The target is an antibiotic biosynthesis monooxygenase from Bacillales.

Target sequence, possibly one domain of the protein: MHIIHAHIHVKEEKRDAFLEEVKPLITGSQAEEGNITYRLYEDTEAPNQFVMLEEWVDQKAIDIHNETEHFKNFGKKAKDYFKQAPEVKVFAVTEQ

Starting nanobody (VHH), numbered sequentially along the chain: EVQLVESGGGLVQAGGSLRLSCVASGITLSKRPLAWYRQPPGNERDWVATIIHTWELYADSVKGRFTVSRDNAKNTLYLQMNSLEPEDTATYYCWDDRNKIWGQGTLVTVSS

All structures and changes in binding described here were predicted by computation, and none was measured.

## Mutant 1: H53N, D97Y

H53N altered the binder's CDR2 and D97Y its CDR3. The starting design, the first incumbent, had no reliable placement on the target, so neither old residue had known partners. The pair was computed to be unfavorable. The mutant was also unplaced, leaving no contacts to explain why.

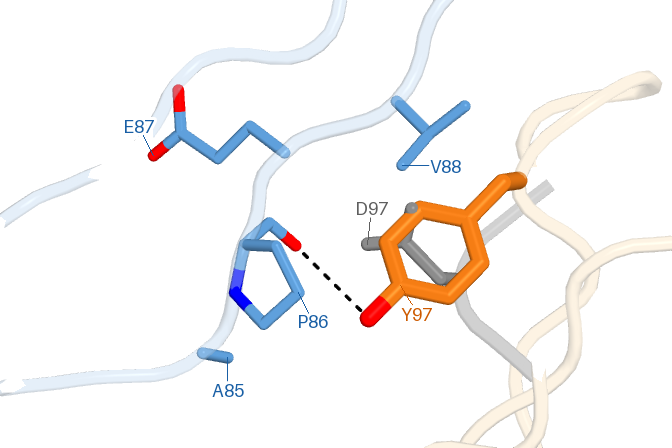
D97Y near target Ala85 to Val88, with the old side chain gray, the new one orange and target residues blue. These views use one predicted model apiece and draw its polar contacts as dashes; some don't hold up in repeat predictions, and the text doesn't count them.

## Mutant 2: I52V, L57Y, D97Y, R98K

I52V and L57Y in CDR2 accompanied D97Y and R98K in CDR3. The modelled interaction got weaker than the incumbent's. The binding mode stayed uncertain, and no single substitution could be blamed.

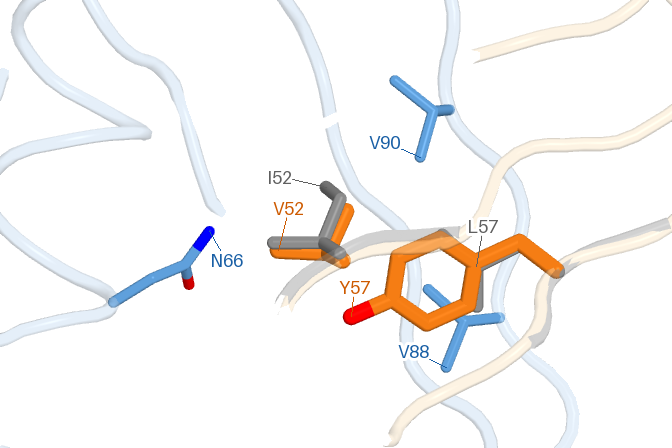
L57Y and I52V with target Asn66, Val88 and Val90, the old binder overlaid on the new pose.

## Mutant 3: K31P, I52T, D97T, R98K

All three loops changed: K31P in CDR1, I52T in CDR2, and D97T and R98K in CDR3. This set was computed to be unfavorable, again without a dependable model of the complex.

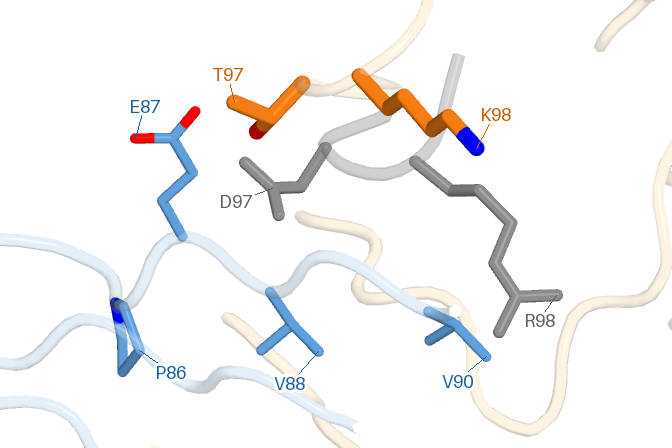
D97T and R98K near target Pro86, Glu87, Val88 and Val90.

## Mutant 4: T50F, T54L, L57K, D97V

T50F, T54L and D97V replaced polar side chains with hydrophobic ones, while L57K added a charge. The modelled interaction weakened, and the binder's position remained unresolved.

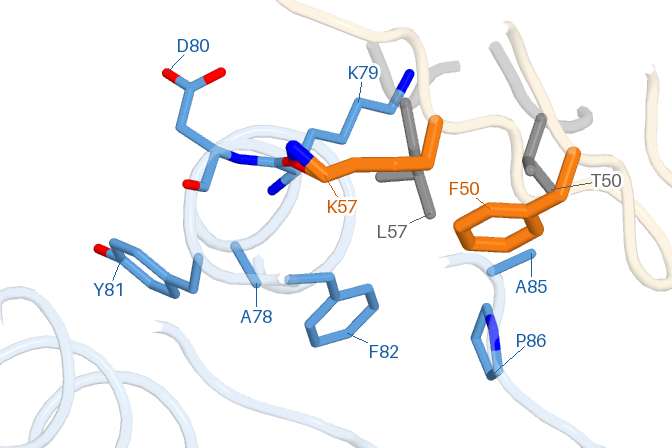
L57K and T50F beside target Ala78 to Phe82, Ala85 and Pro86.

## Mutant 5: T54Y

T54Y alone put an aromatic ring into CDR2. The computed effect was unfavorable, with no trustworthy contacts to suggest a cause.

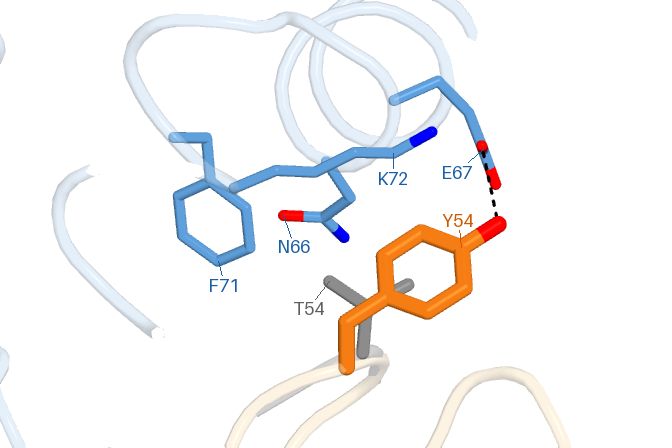
T54Y near target Asn66, Glu67, Phe71 and Lys72.

## Mutant 6: P33R, T50I, I52S, Y58L

P33R made CDR1 more positive, alongside T50I, I52S and Y58L in CDR2. The modelled interaction was weaker than the still unchanged starting design's, and no clear binding mode emerged.

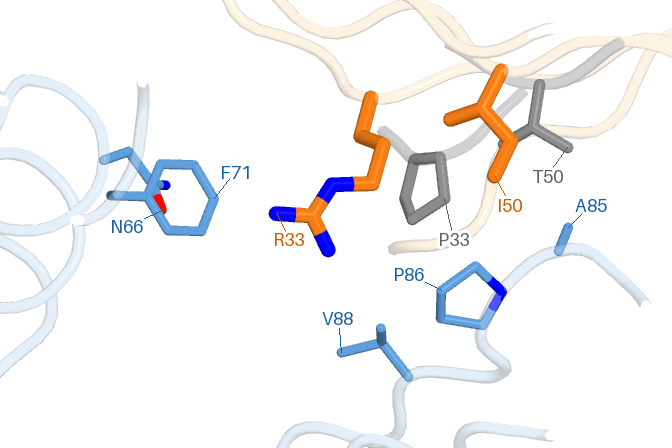
P33R and T50I with target Asn66, Phe71, Ala85, Pro86 and Val88.

## Mutant 7: P33L, Y58G

P33L exchanged a rigid CDR1 proline for leucine, and Y58G removed a CDR2 ring; neither old residue had established contacts. The modelled interaction got stronger, and this mutant became the incumbent.

The binder now had a credible placement. Leu33 lay against target Pro86 and Val88, while Gly58 made no consistent contact. Leucine plausibly suited that nonpolar patch, although the two substitutions were never separated.

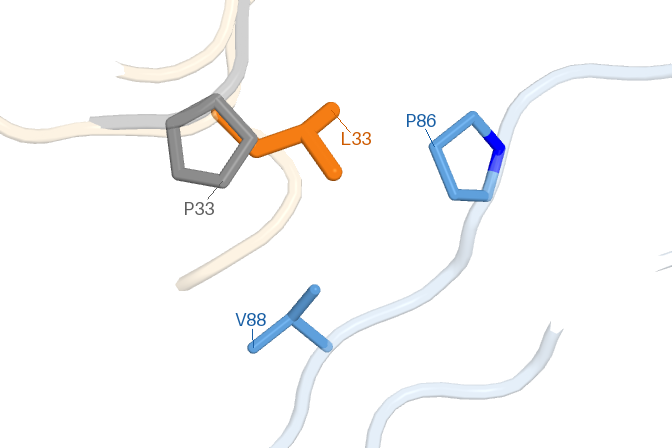
P33L with target Pro86 and Val88.

## Mutant 8: L57W

L57W enlarged a CDR2 leucine that rested against target Ala78, Lys79, Phe82 and Pro86. It was computed to be strongly unfavorable. The binder lost its defined placement, perhaps because the indole could not fit where leucine had.

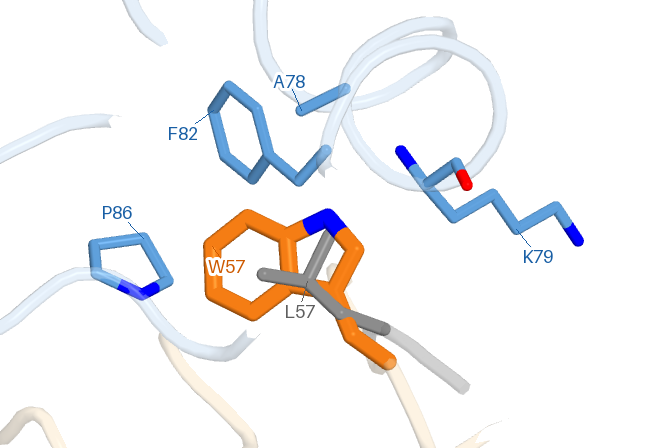
L57W with target Ala78, Lys79, Phe82 and Pro86.

## Mutant 9: I52Y

I52Y replaced a CDR2 isoleucine that only grazed target Val88. The modelled interaction became much stronger, and Tyr52 was carried forward.

The tyrosine packed against both Phe71 and Val88, so its longer, flat side chain probably bridged hydrophobic surfaces on the target's helix and strand. Binder Trp47 also gained target Phe82, and Thr54 gained Lys72, while Trp55 left Phe82 and Leu57 left Ala78.

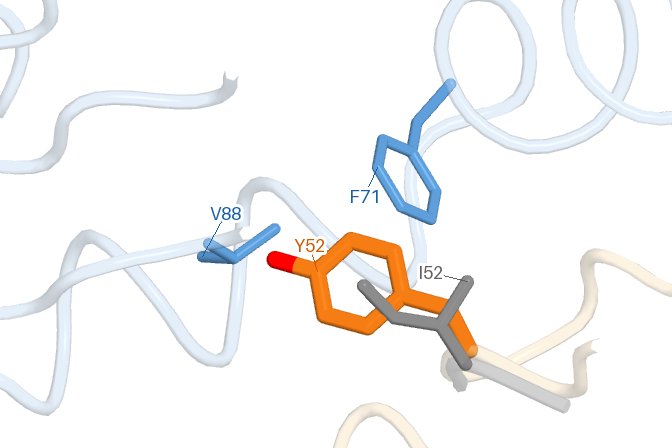
I52Y with target Phe71 and Val88.

## Mutant 10: T50Y, H53N, T54D, L57V

T50Y, H53N, T54D and L57V all fell in CDR2. Thr50 had touched target Pro86; His53 had contacted Phe71 and hydrogen-bonded to Asn66; Thr54 had met Lys72; and Leu57 had covered Lys79, Phe82 and Pro86.

The combination was computed to be highly unfavorable. No reliable complex remained, possibly because so many contacts were disturbed together.

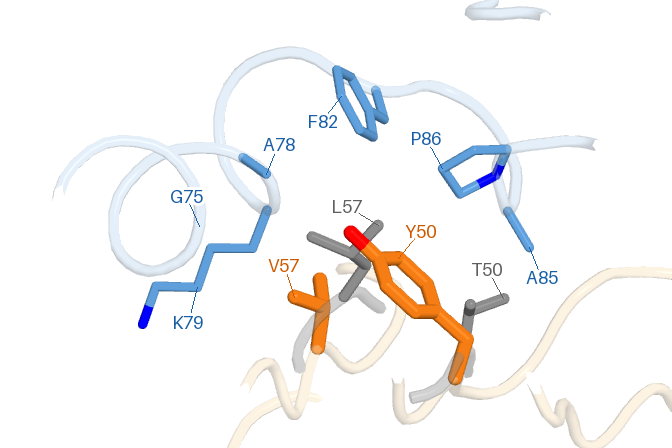
L57V and T50Y with target Gly75, Ala78, Lys79, Phe82, Ala85 and Pro86.

## Mutant 11: D97W

D97W replaced the CDR3 aspartate that hydrogen-bonded to the backbone of target Val88. The modelled interaction got much weaker.

Trp97 touched target His7, Glu87 and Lys89 and hydrogen-bonded to Glu87, but the Val88 bond disappeared. Binder Leu33 also lost Val88, and Lys31 lost its salt bridge to target Asp63. The bulky ring may have unsettled the fit along the strand more than its new contacts could repay.

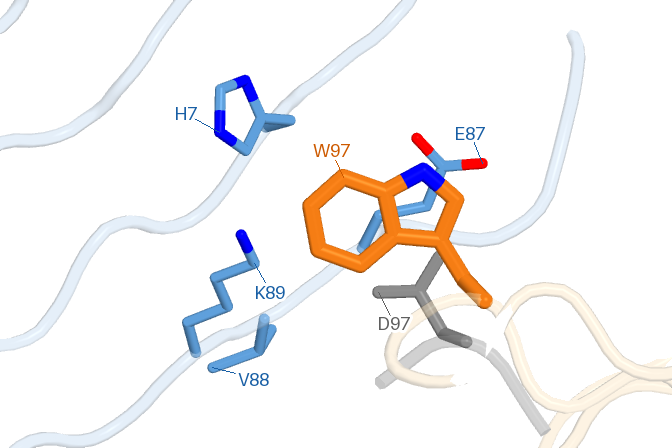
D97W with target His7, Glu87, Val88 and Lys89, the old binder overlaid on the new pose.

## Mutant 12: L33T, T50P, L57I, D97S

L33T, T50P, L57I and D97S changed residues that all contacted target Pro86 or Val88, with Leu57 also reaching Lys79 and Phe82. The computed result was markedly unfavorable.

The binder shifted. Thr33 hydrogen-bonded to the Val88 backbone, Pro50 still met Pro86, and Ser97 touched Glu87, but Ile57 merely brushed Gly75 and Ala78. A new salt bridge from binder Asp46 to target Lys79 apparently could not offset the lost packing.

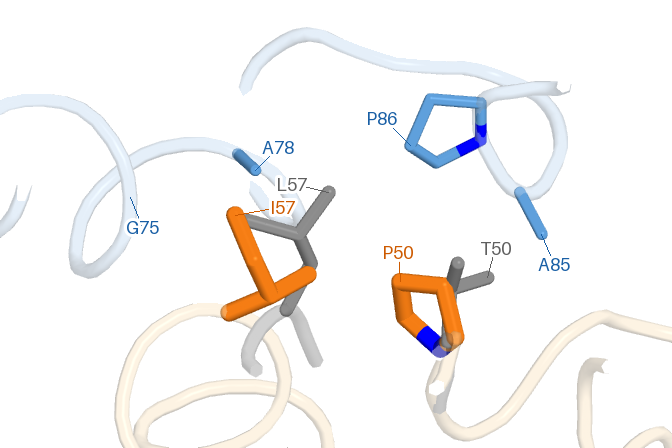
L57I and T50P with target Gly75, Ala78, Ala85 and Pro86, the old binder overlaid on the new pose.

## Mutant 13: W55Q, E56L, G58N, D97T

W55Q, E56L and G58N in CDR2 came with D97T. Trp55 had lain against target Phe71, Phe74 and Gly75, hydrogen-bonding to the Phe71 backbone. Glu56 and Gly58 had skimmed Lys79, and Asp97 had bonded to Val88.

The modelled interaction weakened sharply, and the placement became uncertain. Losing Trp55 or Asp97 was a plausible cause, though neither was isolated here.

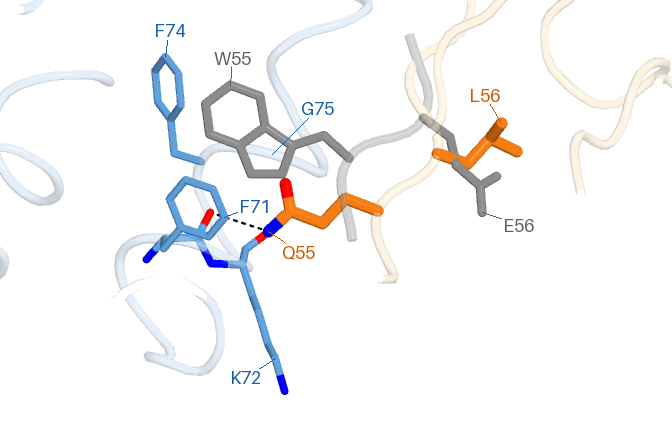
W55Q and E56L with target Phe71, Lys72, Phe74 and Gly75.

## Mutant 14: K31R, E56Q

K31R changed the lysine paired with target Asp63, and E56Q neutralized a glutamate at the edge of target Lys79. The pair was computed to be strongly unfavorable, with no dependable binding mode. The earlier contacts did not explain so large a loss from such conservative substitutions.

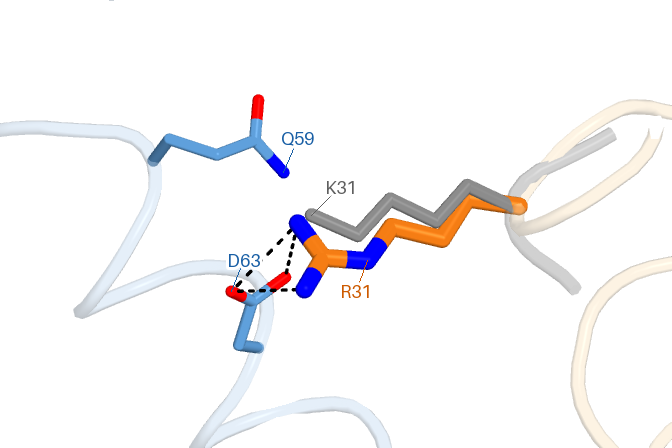
K31R near target Gln59 and Asp63.

## Mutant 15: G58Y, D97N

G58Y restored the original tyrosine where glycine had skimmed target Lys79, and D97N neutralized the aspartate bonded to Val88. The modelled interaction was much weaker.

Asn97 kept the backbone bond, so that bond alone was not enough. Tyr58 found no stable partner, and framework Trp47 lost target Phe82 and Lys83. The restored ring may have disturbed Trp47, but the lost charge could also have mattered.

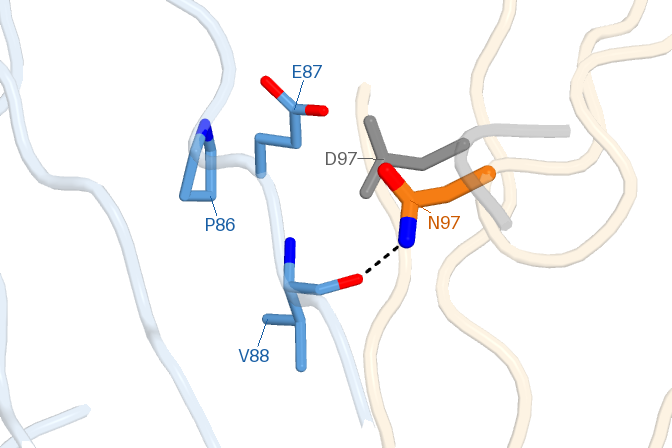
D97N with target Pro86, Glu87 and Val88.

## Mutant 16: T50V, Y52R, T54G, G58R

T50V, Y52R, T54G and G58R changed CDR2 residues facing target Pro86, Phe71 and Val88, Lys72, and Lys79, respectively. The set was computed to be very unfavorable, and no convincing complex formed. Arginines probably suited neither the hydrophobic site of Tyr52 nor the neighborhood of Lys79.

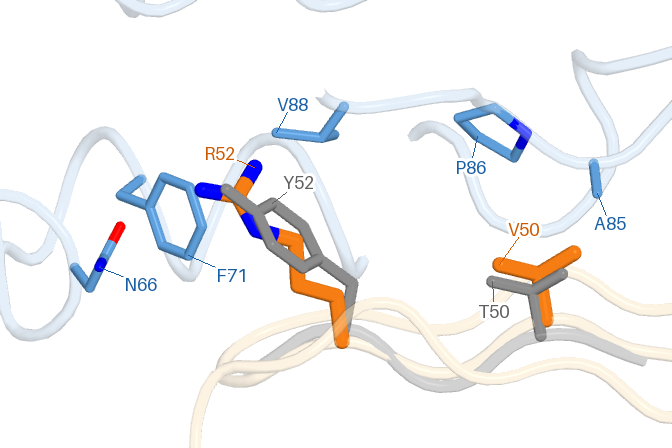
Y52R and T50V with target Asn66, Phe71, Ala85, Pro86 and Val88, the mutant overlaid on the incumbent's pose.

## Mutant 17: W55Y

W55Y kept an aromatic ring where tryptophan contacted target Phe71, Phe74 and Gly75. The modelled interaction got far weaker, and the binder could no longer be placed reliably. Tyrosine probably could not reproduce both the indole's broad packing and its hydrogen bond to the Phe71 backbone.

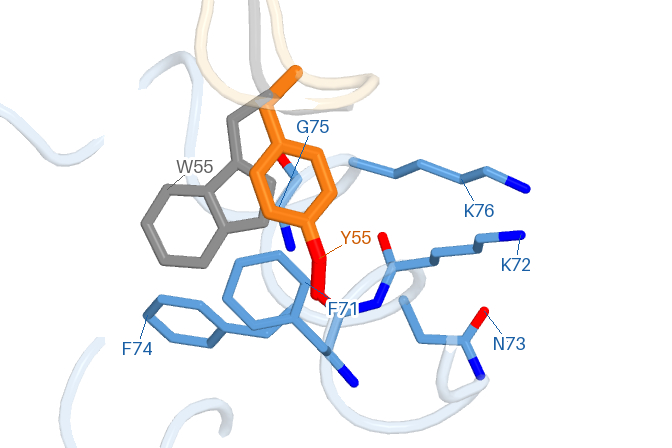
W55Y beside target Phe71 to Lys76.

## Mutant 18: K31G, R32H, T54S, E56L

K31G and R32H changed CDR1, and T54S and E56L changed CDR2. Lys31 had paired with target Asp63, Arg32 had no regular partner, Thr54 had touched Lys72, and Glu56 had grazed Lys79. The combination was computed to be favorable and became the incumbent.

Gly31 and His32 made no lasting contacts, Ser54 brushed target Phe71 and Lys72, and Leu56 still only grazed Lys79. Binder Trp55 regained Phe82, while Leu33 lost Val88. These contacts did not clearly explain the gain, since Trp55 had also reached Phe82 in mutants 11 and 15.

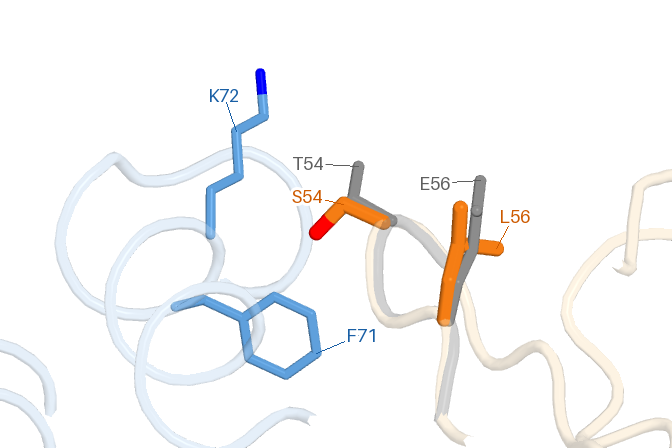
T54S and E56L with target Phe71 and Lys72.

## Mutant 19: S54T, L57R

S54T reversed the serine substitution beside target Phe71 and Lys72, and L57R replaced the leucine against Lys79, Phe82 and Pro86. The modelled interaction weakened greatly, leaving no reliable placement. Earlier incumbents had tolerated Thr54, so the likelier cause was a positive charge on largely nonpolar surface next to Lys79.

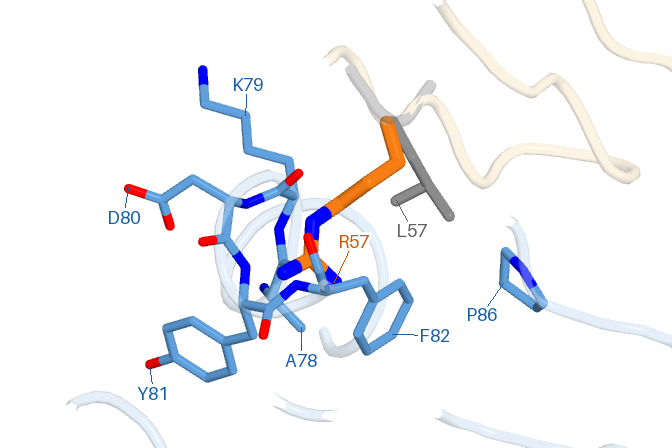
L57R with target Ala78 to Phe82 and Pro86, the mutant overlaid on the incumbent's pose.

## What the predictions favor

Mutant 18 was the best design, carrying K31G, R32H, P33L, I52Y, T54S, E56L and Y58G. Its modelled interaction was far stronger than the starting design's, and its interface was confidently predicted.

Final sequence: EVQLVESGGGLVQAGGSLRLSCVASGITLSGHLLAWYRQPPGNERDWVATIYHSWLLGADSVKGRFTVSRDNAKNTLYLQMNSLEPEDTATYYCWDDRNKIWGQGTLVTVSS

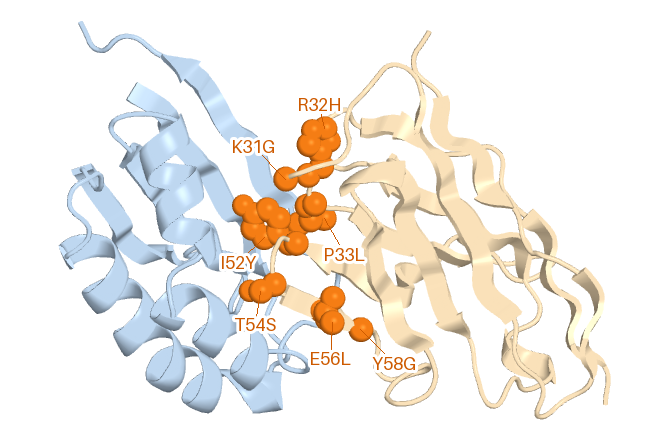
The final complex, with the target pale blue, the binder pale orange and side chains that differ from the start as orange spheres.

The predictions favored hydrophobic coverage of target Phe71, Phe74, Phe82, Pro86 and Val88. Single substitutions gave the clearest evidence: tyrosine at binder position 52 spanned Phe71 and Val88, tryptophan at 55 outperformed tyrosine, and leucine at 57 outperformed tryptophan. Binder Leu33 added packing on Pro86, and framework Trp47 covered target Phe82 to Ala85.

Polar contacts bordered this core. Binder His53 hydrogen-bonded to target Asn66, and Asp97 to the Val88 backbone. Framework Asp60 and Lys63 formed salt bridges with target Lys11 and Asp80, respectively, though neither was varied. The bridge from binder Lys31 to target Asp63 was dispensable in the final combination.

The predictions favored keeping Tyr52, Trp55, Leu57 and Asp97, and avoiding extra bulk at 57 or 97. With less certainty, because those substitutions came in groups, they also favored glycine at 58 and keeping positive charges away from binder positions 52, 57 and 58.